# A helical minibinder on a bacterial four-helix bundle protein

The binder covers a mostly helical surface of its target, a four-helix bundle protein from bacteria. Aliphatic and aromatic side chains lie exposed there among polar and charged ones, and the 63-residue minibinder meets them chiefly with its first and third helices.

Target sequence: MAIMTHKSLKVWQNAIRFVVDIYRITQSFSDEEKYGITSQMCRAAVSIPSNIAEGYGRLYEKEIIRFLYIALGSASELETLLIVSSELKFIDELKFDELKDKNIEIIKMLSGLIRSIDNKNDSKDKEIL

Starting binder sequence: SLLEALKKSLKIIEDKVPVDEEITKEAKKEAAKIDDVESLLELMINWADKFIEKEEEKEEEEQ

The predicted pose of the binder on its target:
Amino acid sequence: MAIMTHKSLKVWQNAIRFVVDIYRITQSFSDEEKYGITSQMCRAAVSIPSNIAEGYGRLYEKEIIRFLYIALGSASELETLLIVSSELKFIDELKFDELKDKNIEIIKMLSGLIRSIDNKNDSKDKEIL
Amino acid sequence: SLLEALKKSLKIIEDKVPVDEEITKEAKKEAAKIDDVESLLELMINWADKFIEKEEEKEEEEQ
């Protein structure tokens, strides 16, 4: 509980807001554009807050970090899908830049959480001596 | 479905976050009535807001 704080809930909430953005943009895709990529984008987007939630109640720091790395992997997959969508002209350049920046912010927040936990874990190892 | 996946994600975090039991109970009751993705996403955001806002108020009082 103390390891996963209200800061991690803020990251979860931001990830949920991003799911809203992805859901809305994929709904604007034409029927021909929707084949496969809409499902992949939505699943990648939902995976981010889902894995944050899975880590939230874990007792062991390495388990929490594992789930946060899975969330990072999903954010990386979503970045690739955004690039593909932009290259295929499913989203315009302005919308792509907006979504990319939001995805990068989530990645930075996840990385910050992982780093915070790693620093705490290092302190525990030193104290065991 | 996307709706079902989101309901599962909300249930997971509601069961783990140390927030007021009545706030969480009300959120679970409202989520059961929701049948569209956008409304569920709004509920998830509002639920998190209540917890985050409460924790930020505690931090300000300690300053």

At the outset, the binder's first helix runs across target Val46, Ser50 and Ala53, while its third follows the target from Tyr23 past Ile16 and Trp12 to His6. All structures and outcomes here are a prediction model's reading of the interface, not laboratory measurements. Each candidate is made from the best design so far, called the template, and compared with it.

## 1. Positions 16 and 59

The candidate has leucine in place of Lys16 and histidine in place of Glu59. In the first helix, Lys16 lies against target Tyr56 and Gly57, hydrogen-bonds to the Glu54 backbone and sits near the like charge of Arg58. In the third, Glu59 hydrogen-bonds to target His6.

The ranking holds about level, and the template stays. The leucine meets target Met4 and Tyr56, while the histidine finds no steady partner. Neither lost hydrogen bond appears essential.

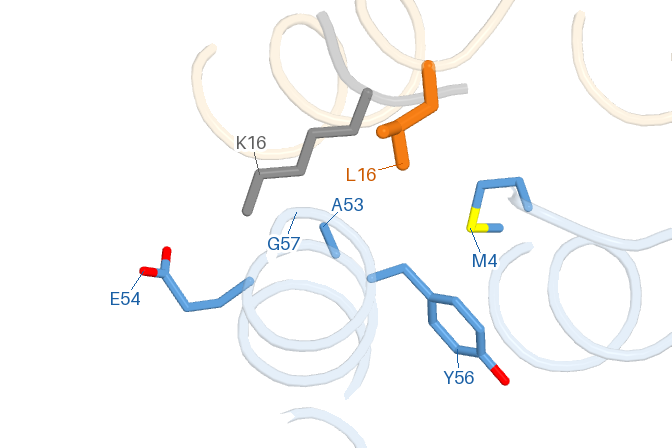
Leucine in place of binder Lys16, with the old side chain gray, the new one orange, and target Met4, Ala53, Glu54, Tyr56 and Gly57 blue. Each close-up shows one of several predicted models, with close polar atoms joined by dashes; the discussion ignores those that don't recur across predictions.

## 2. Positions 17 and 59

Leucine stands in place of Val17, a loop residue touching target Leu9 and Tyr56, and aspartate in place of Glu59, the partner of target His6.

The pair is predicted to be harmless but is not kept. Leucine has the same neighbors as valine, and the shorter acid only grazes His6. Extra bulk in the loop seems to find nothing more to cover.

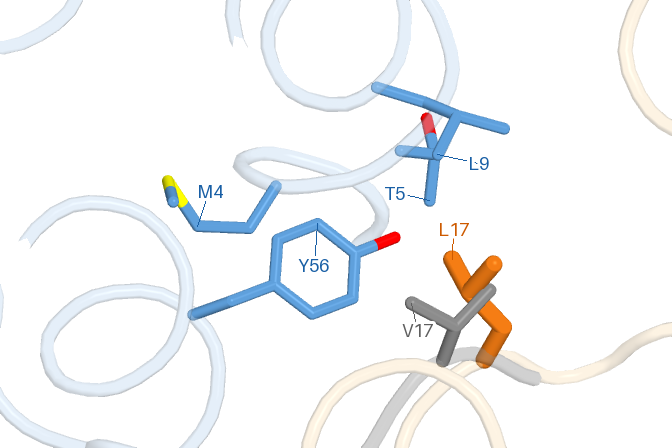
Leucine in place of binder Val17, with target Met4, Thr5, Leu9 and Tyr56.

## 3. Positions 2 and 12

The first helix takes histidine in place of Leu2 and valine in place of Ile12. Leu2 rests on target Tyr23, Cys42 and Val46, and Ile12 on target Ala53 and Glu54.

This candidate ranks alongside the template, which remains. Histidine hydrogen-bonds to Tyr23 and touches target Cys42, Arg43 and Val46, while valine retains only Ala53. Small gains and losses may cancel.

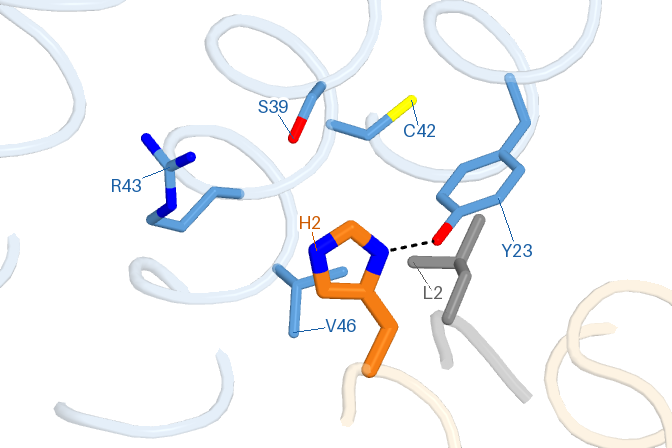
Histidine in place of binder Leu2, with target Tyr23, Cys42, Arg43 and Val46.

## 4. Positions 9 and 55

The replacements are threonine in place of Ser9, which hydrogen-bonds from the first helix to target Ser50, and serine in place of Glu55, which leans from the third onto target His6.

The modelled interface is no better or worse, and neither replacement is kept. Threonine preserves the hydrogen bond and reaches target Trp12, probably fitting because it is still a small alcohol. The new serine makes no lasting contact.

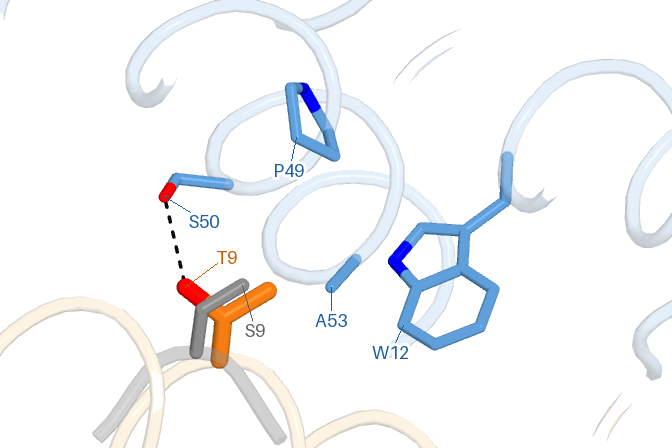
Threonine in place of binder Ser9, with target Trp12, Pro49, Ser50 and Ala53.

## 5. Positions 16 and 17

Histidine in place of Lys16 accompanies alanine in place of Val17. Both old residues touch target Tyr56, with lysine also reaching Glu54 and Gly57, and valine Leu9.

The predicted effect is neutral, leaving the template as it is. Histidine covers Tyr56 and Gly57, and alanine keeps Tyr56 alone. This part of the site seems to accept varied side chains.

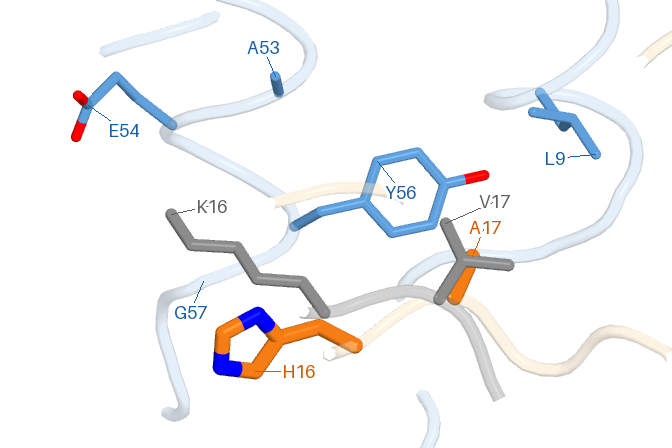
Histidine and alanine in place of binder Lys16 and Val17, with target Leu9, Glu54, Tyr56 and Gly57.

## 6. Positions 10 and 49

Here lysine is in place of Leu10, a first-helix residue that brushes target Trp12, and glycine in place of Asp49. From the third helix, the aspartate hydrogen-bonds to target Gln13 and forms a salt bridge with Arg17.

The candidate ranks lower and is dropped. It cannot be placed reliably on the target. Glycine removes the polar side chain and may loosen the helix, while lysine puts charge at a formerly nonpolar position, so either could be responsible.

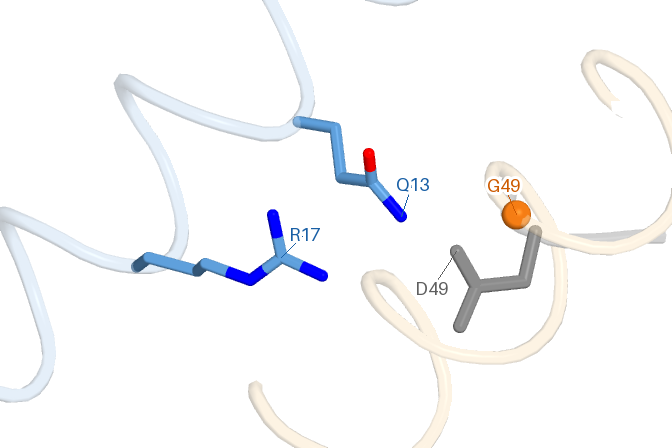
Glycine in place of binder Asp49, with target Gln13 and Arg17.

## 7. Positions 13 and 55

This candidate carries valine in place of Ile13 and leucine in place of Glu55. The isoleucine, in the first helix, sits against target Leu9, Trp12 and Ala53, and the glutamate against His6.

The modelled interface improves, and the candidate becomes the template. Valine contacts target Met4, Trp12 and Ala53, and leucine lies on His6. Elsewhere, binder Lys8 pairs with target Glu54, and binder Ser9 and Lys16 hydrogen-bond to the target backbone at Pro49 and Met4, respectively. The smaller valine may let the helix settle, or leucine may better cover the histidine ring; the two effects are not separated here.

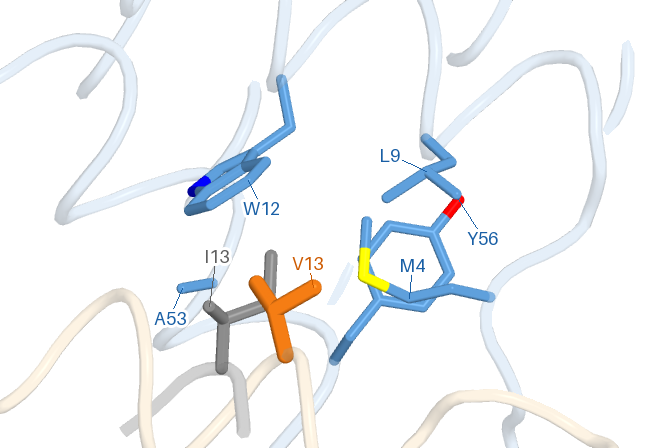
Valine in place of binder Ile13, with target Met4, Leu9, Trp12 and Ala53.

## 8. Positions 9 and 44

Leucine goes in place of Ser9, which now hydrogen-bonds to target Trp12 and the Pro49 backbone. Tyrosine goes in place of Met44, which reaches from the third helix to target Trp12 and Ile16.

A far weaker binder is expected, and the template stands. With no dependable placement, the new contacts are unknown. Both replacements add bulk near Trp12, and leucine also removes a hydroxyl, so crowding and lost hydrogen bonding are both plausible.

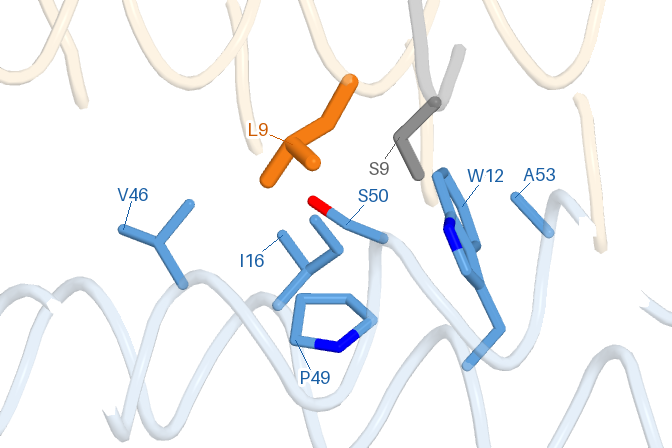
Leucine in place of binder Ser9, with target Trp12, Ile16, Pro49 and Ser50.

## 9. Positions 5 and 12

The first helix receives tyrosine in place of Ala5, which only skims target Val46 and Ser50, and valine in place of Ile12, which touches target Ala53.

Together they are predicted to be harmful and are discarded, and the binder's position becomes uncertain. Since the same valine is tolerated in candidate 3, suspicion falls on the tyrosine, whose ring may be too large for the space.

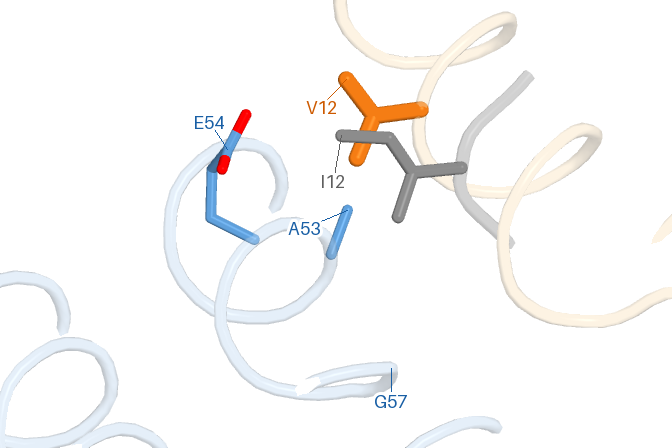
Valine in place of binder Ile12, with target Ala53, Glu54 and Gly57.

## 10. Positions 9 and 37

Tyrosine in place of Ser9 comes with leucine in place of Val37. The serine bonds to target Trp12 and Pro49, and the valine, in the third helix, rests on target Tyr23.

The modelled interface deteriorates sharply, and the template is unchanged. No trustworthy arrangement emerges. Taken with candidates 4 and 8, this suggests that position 9 has room only for a small residue, although each test includes a second replacement.

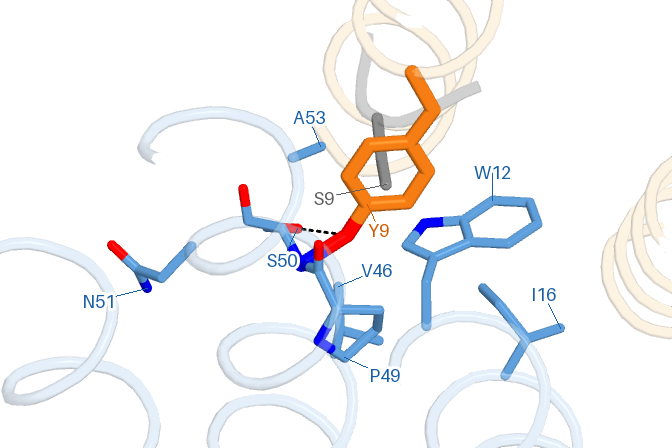
Tyrosine in place of binder Ser9, with target Trp12, Val46, Pro49, Ser50 and Ala53.

## 11. Positions 13 and 56

The binder has lysine in place of Val13, which nestles among target Met4, Trp12 and Ala53, and isoleucine in place of Glu56, a third-helix residue hydrogen-bonded to target His6.

It ranks far lower and is set aside, with no reliable binding geometry. Burying a charge among nonpolar neighbors is a likely cause, though losing the glutamate may contribute.

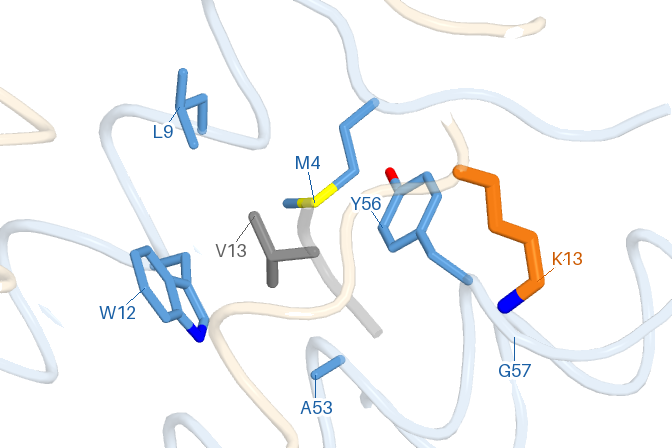
Lysine in place of binder Val13, laid onto the template's pose, with target Met4, Leu9, Trp12 and Ala53.

## 12. Position 38

The sole replacement is lysine in place of Glu38, a third-helix residue in marginal contact with target Tyr23 and Gln27.

The charge reversal is predicted to be harmless and is not carried forward. Lysine has no steady target partner, which suggests a position facing mostly solvent.

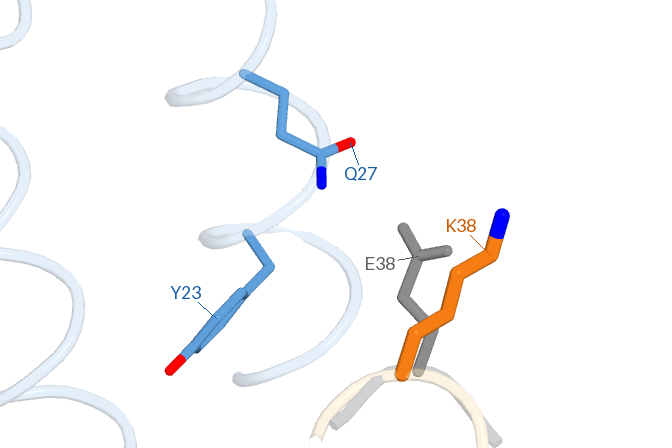
Lysine in place of binder Glu38, with target Tyr23 and Gln27.

## 13. Positions 5 and 48

Isoleucine appears in place of Ala5, which scarcely reaches target Val46 and Ser50, and serine in place of Ala48, which touches target Gln13 from the third helix.

This candidate ranks higher and becomes the template. Isoleucine lies against Val46, while serine hydrogen-bonds to Gln13 and contacts target Leu9 and Trp12. Each seems to match its surroundings, hydrocarbon against hydrocarbon and hydroxyl beside amide, but neither can take the credit alone.

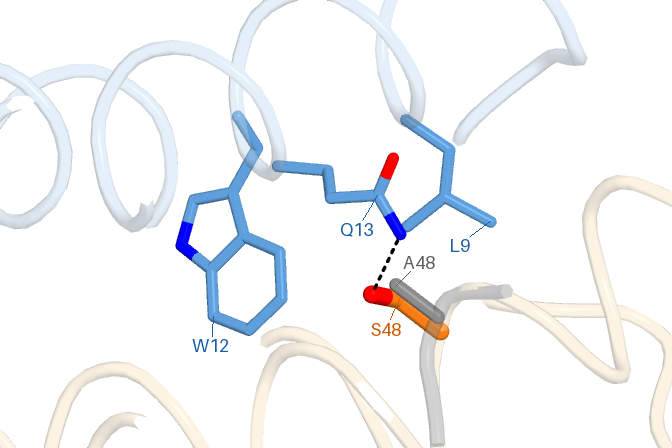
Serine in place of binder Ala48, with target Leu9, Trp12 and Gln13.

## 14. Position 41

Methionine is tried in place of Leu41, the third-helix residue covering target Ile16, Val19 and Val20.

The modelled interface deteriorates, so leucine stays. Methionine touches the same residues, although binder Leu2 loses target Cys42 and binder Lys8 its salt bridge. The local contacts do not explain the result; branched leucine may simply fit more firmly than a flexible chain.

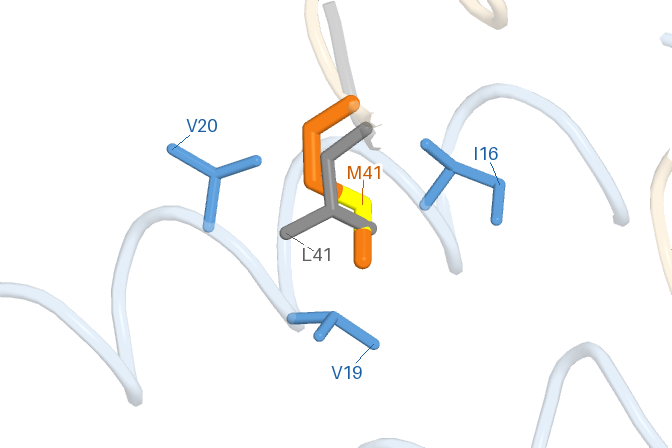
Methionine in place of binder Leu41, with target Ile16, Val19 and Val20.

## 15. Position 38

Serine stands in place of Glu38, which in this template makes only glancing contact with target Gln27.

The rank is essentially unchanged, and glutamate is retained. Like lysine, serine has no persistent contact, so this side chain appears to matter little.

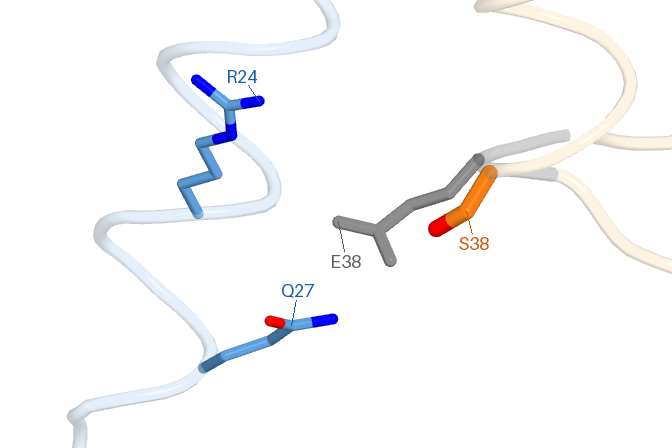
Serine in place of binder Glu38, with target Arg24 and Gln27.

## 16. Position 51

The third helix takes methionine in place of Phe51, whose ring only brushes target Leu9.

A much stronger binder is predicted, and it becomes the template. Methionine touches Leu9 just as lightly, so its own contacts do not account for the gain. Farther along, binder Leu55 reaches target Thr5, and binder Glu59 hydrogen-bonds to the side chain and backbone of target His6 as binder Glu56 gives up its bond. Removing the rigid ring may let this end of the helix seat better.

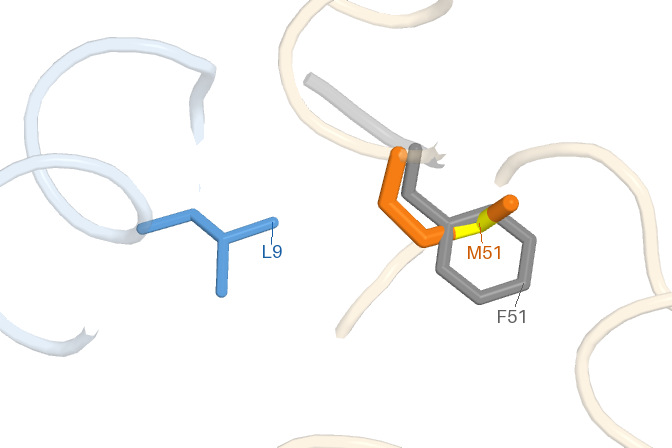
Methionine in place of binder Phe51, with target Leu9.

## 17. Position 55

The candidate has aspartate in place of Leu55, which spans target Thr5, His6 and Leu9.

The replacement is predicted to be harmful, and leucine is kept. Aspartate hydrogen-bonds to His6, but the nonpolar contacts disappear, as do the bonds from binder Glu59 to that histidine. The new polar contact seems a poor exchange for them.

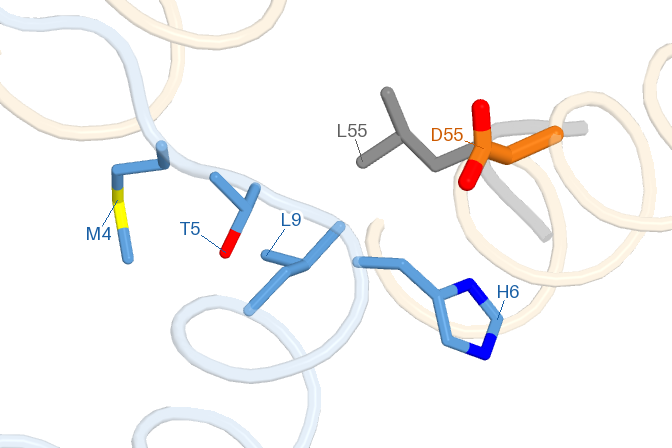
Aspartate in place of binder Leu55, with target Met4, Thr5, His6 and Leu9.

## What the target wants from a binder

The best design is candidate 16, which ranks far above the start and carries the replacements Ile5, Val13, Ser48, Met51 and Leu55.

Final binder sequence: SLLEILKKSLKIVEDKVPVDEEITKEAKKEAAKIDDVESLLELMINWSDKMIEKLEEKEEEEQ

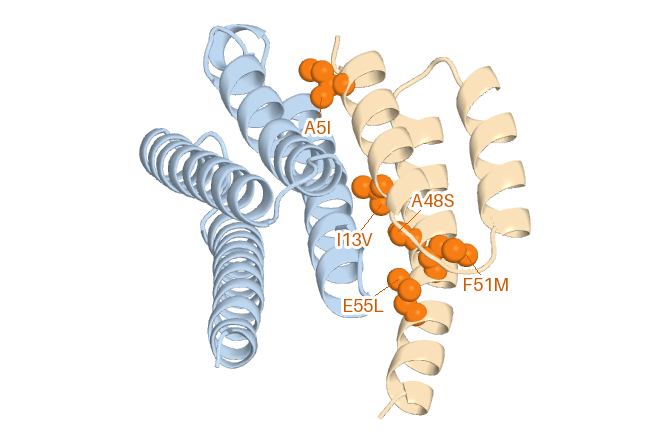
The final complex, with the target pale blue, the binder pale orange and the side chains that differ from the start as orange spheres.

The predictions favor moderately sized nonpolar side chains on both contacting helices. Binder Leu41 covers target Ile16, Val19 and Val20 better than methionine does, and binder Leu55 suits target Thr5, His6 and Leu9 better than aspartate. Methionine is strongly preferred to phenylalanine at position 51. Binder Val13 beside target Trp12 and Ala53, and binder Ile5 on target Val46, are also favored, though only tested with other replacements.

The favored polar contacts come from short side chains: serine or threonine at binder position 9, serine at 48 beside target Gln13, and aspartate at 49 facing Gln13 and Arg17. Binder positions 16, 17, 38 and 59 tolerate the alternatives tried. On the less certain evidence of paired replacements, the predictions argue against bulk at position 9, a large ring at 5 or 44, charge at 10 or 13, and glycine at 49.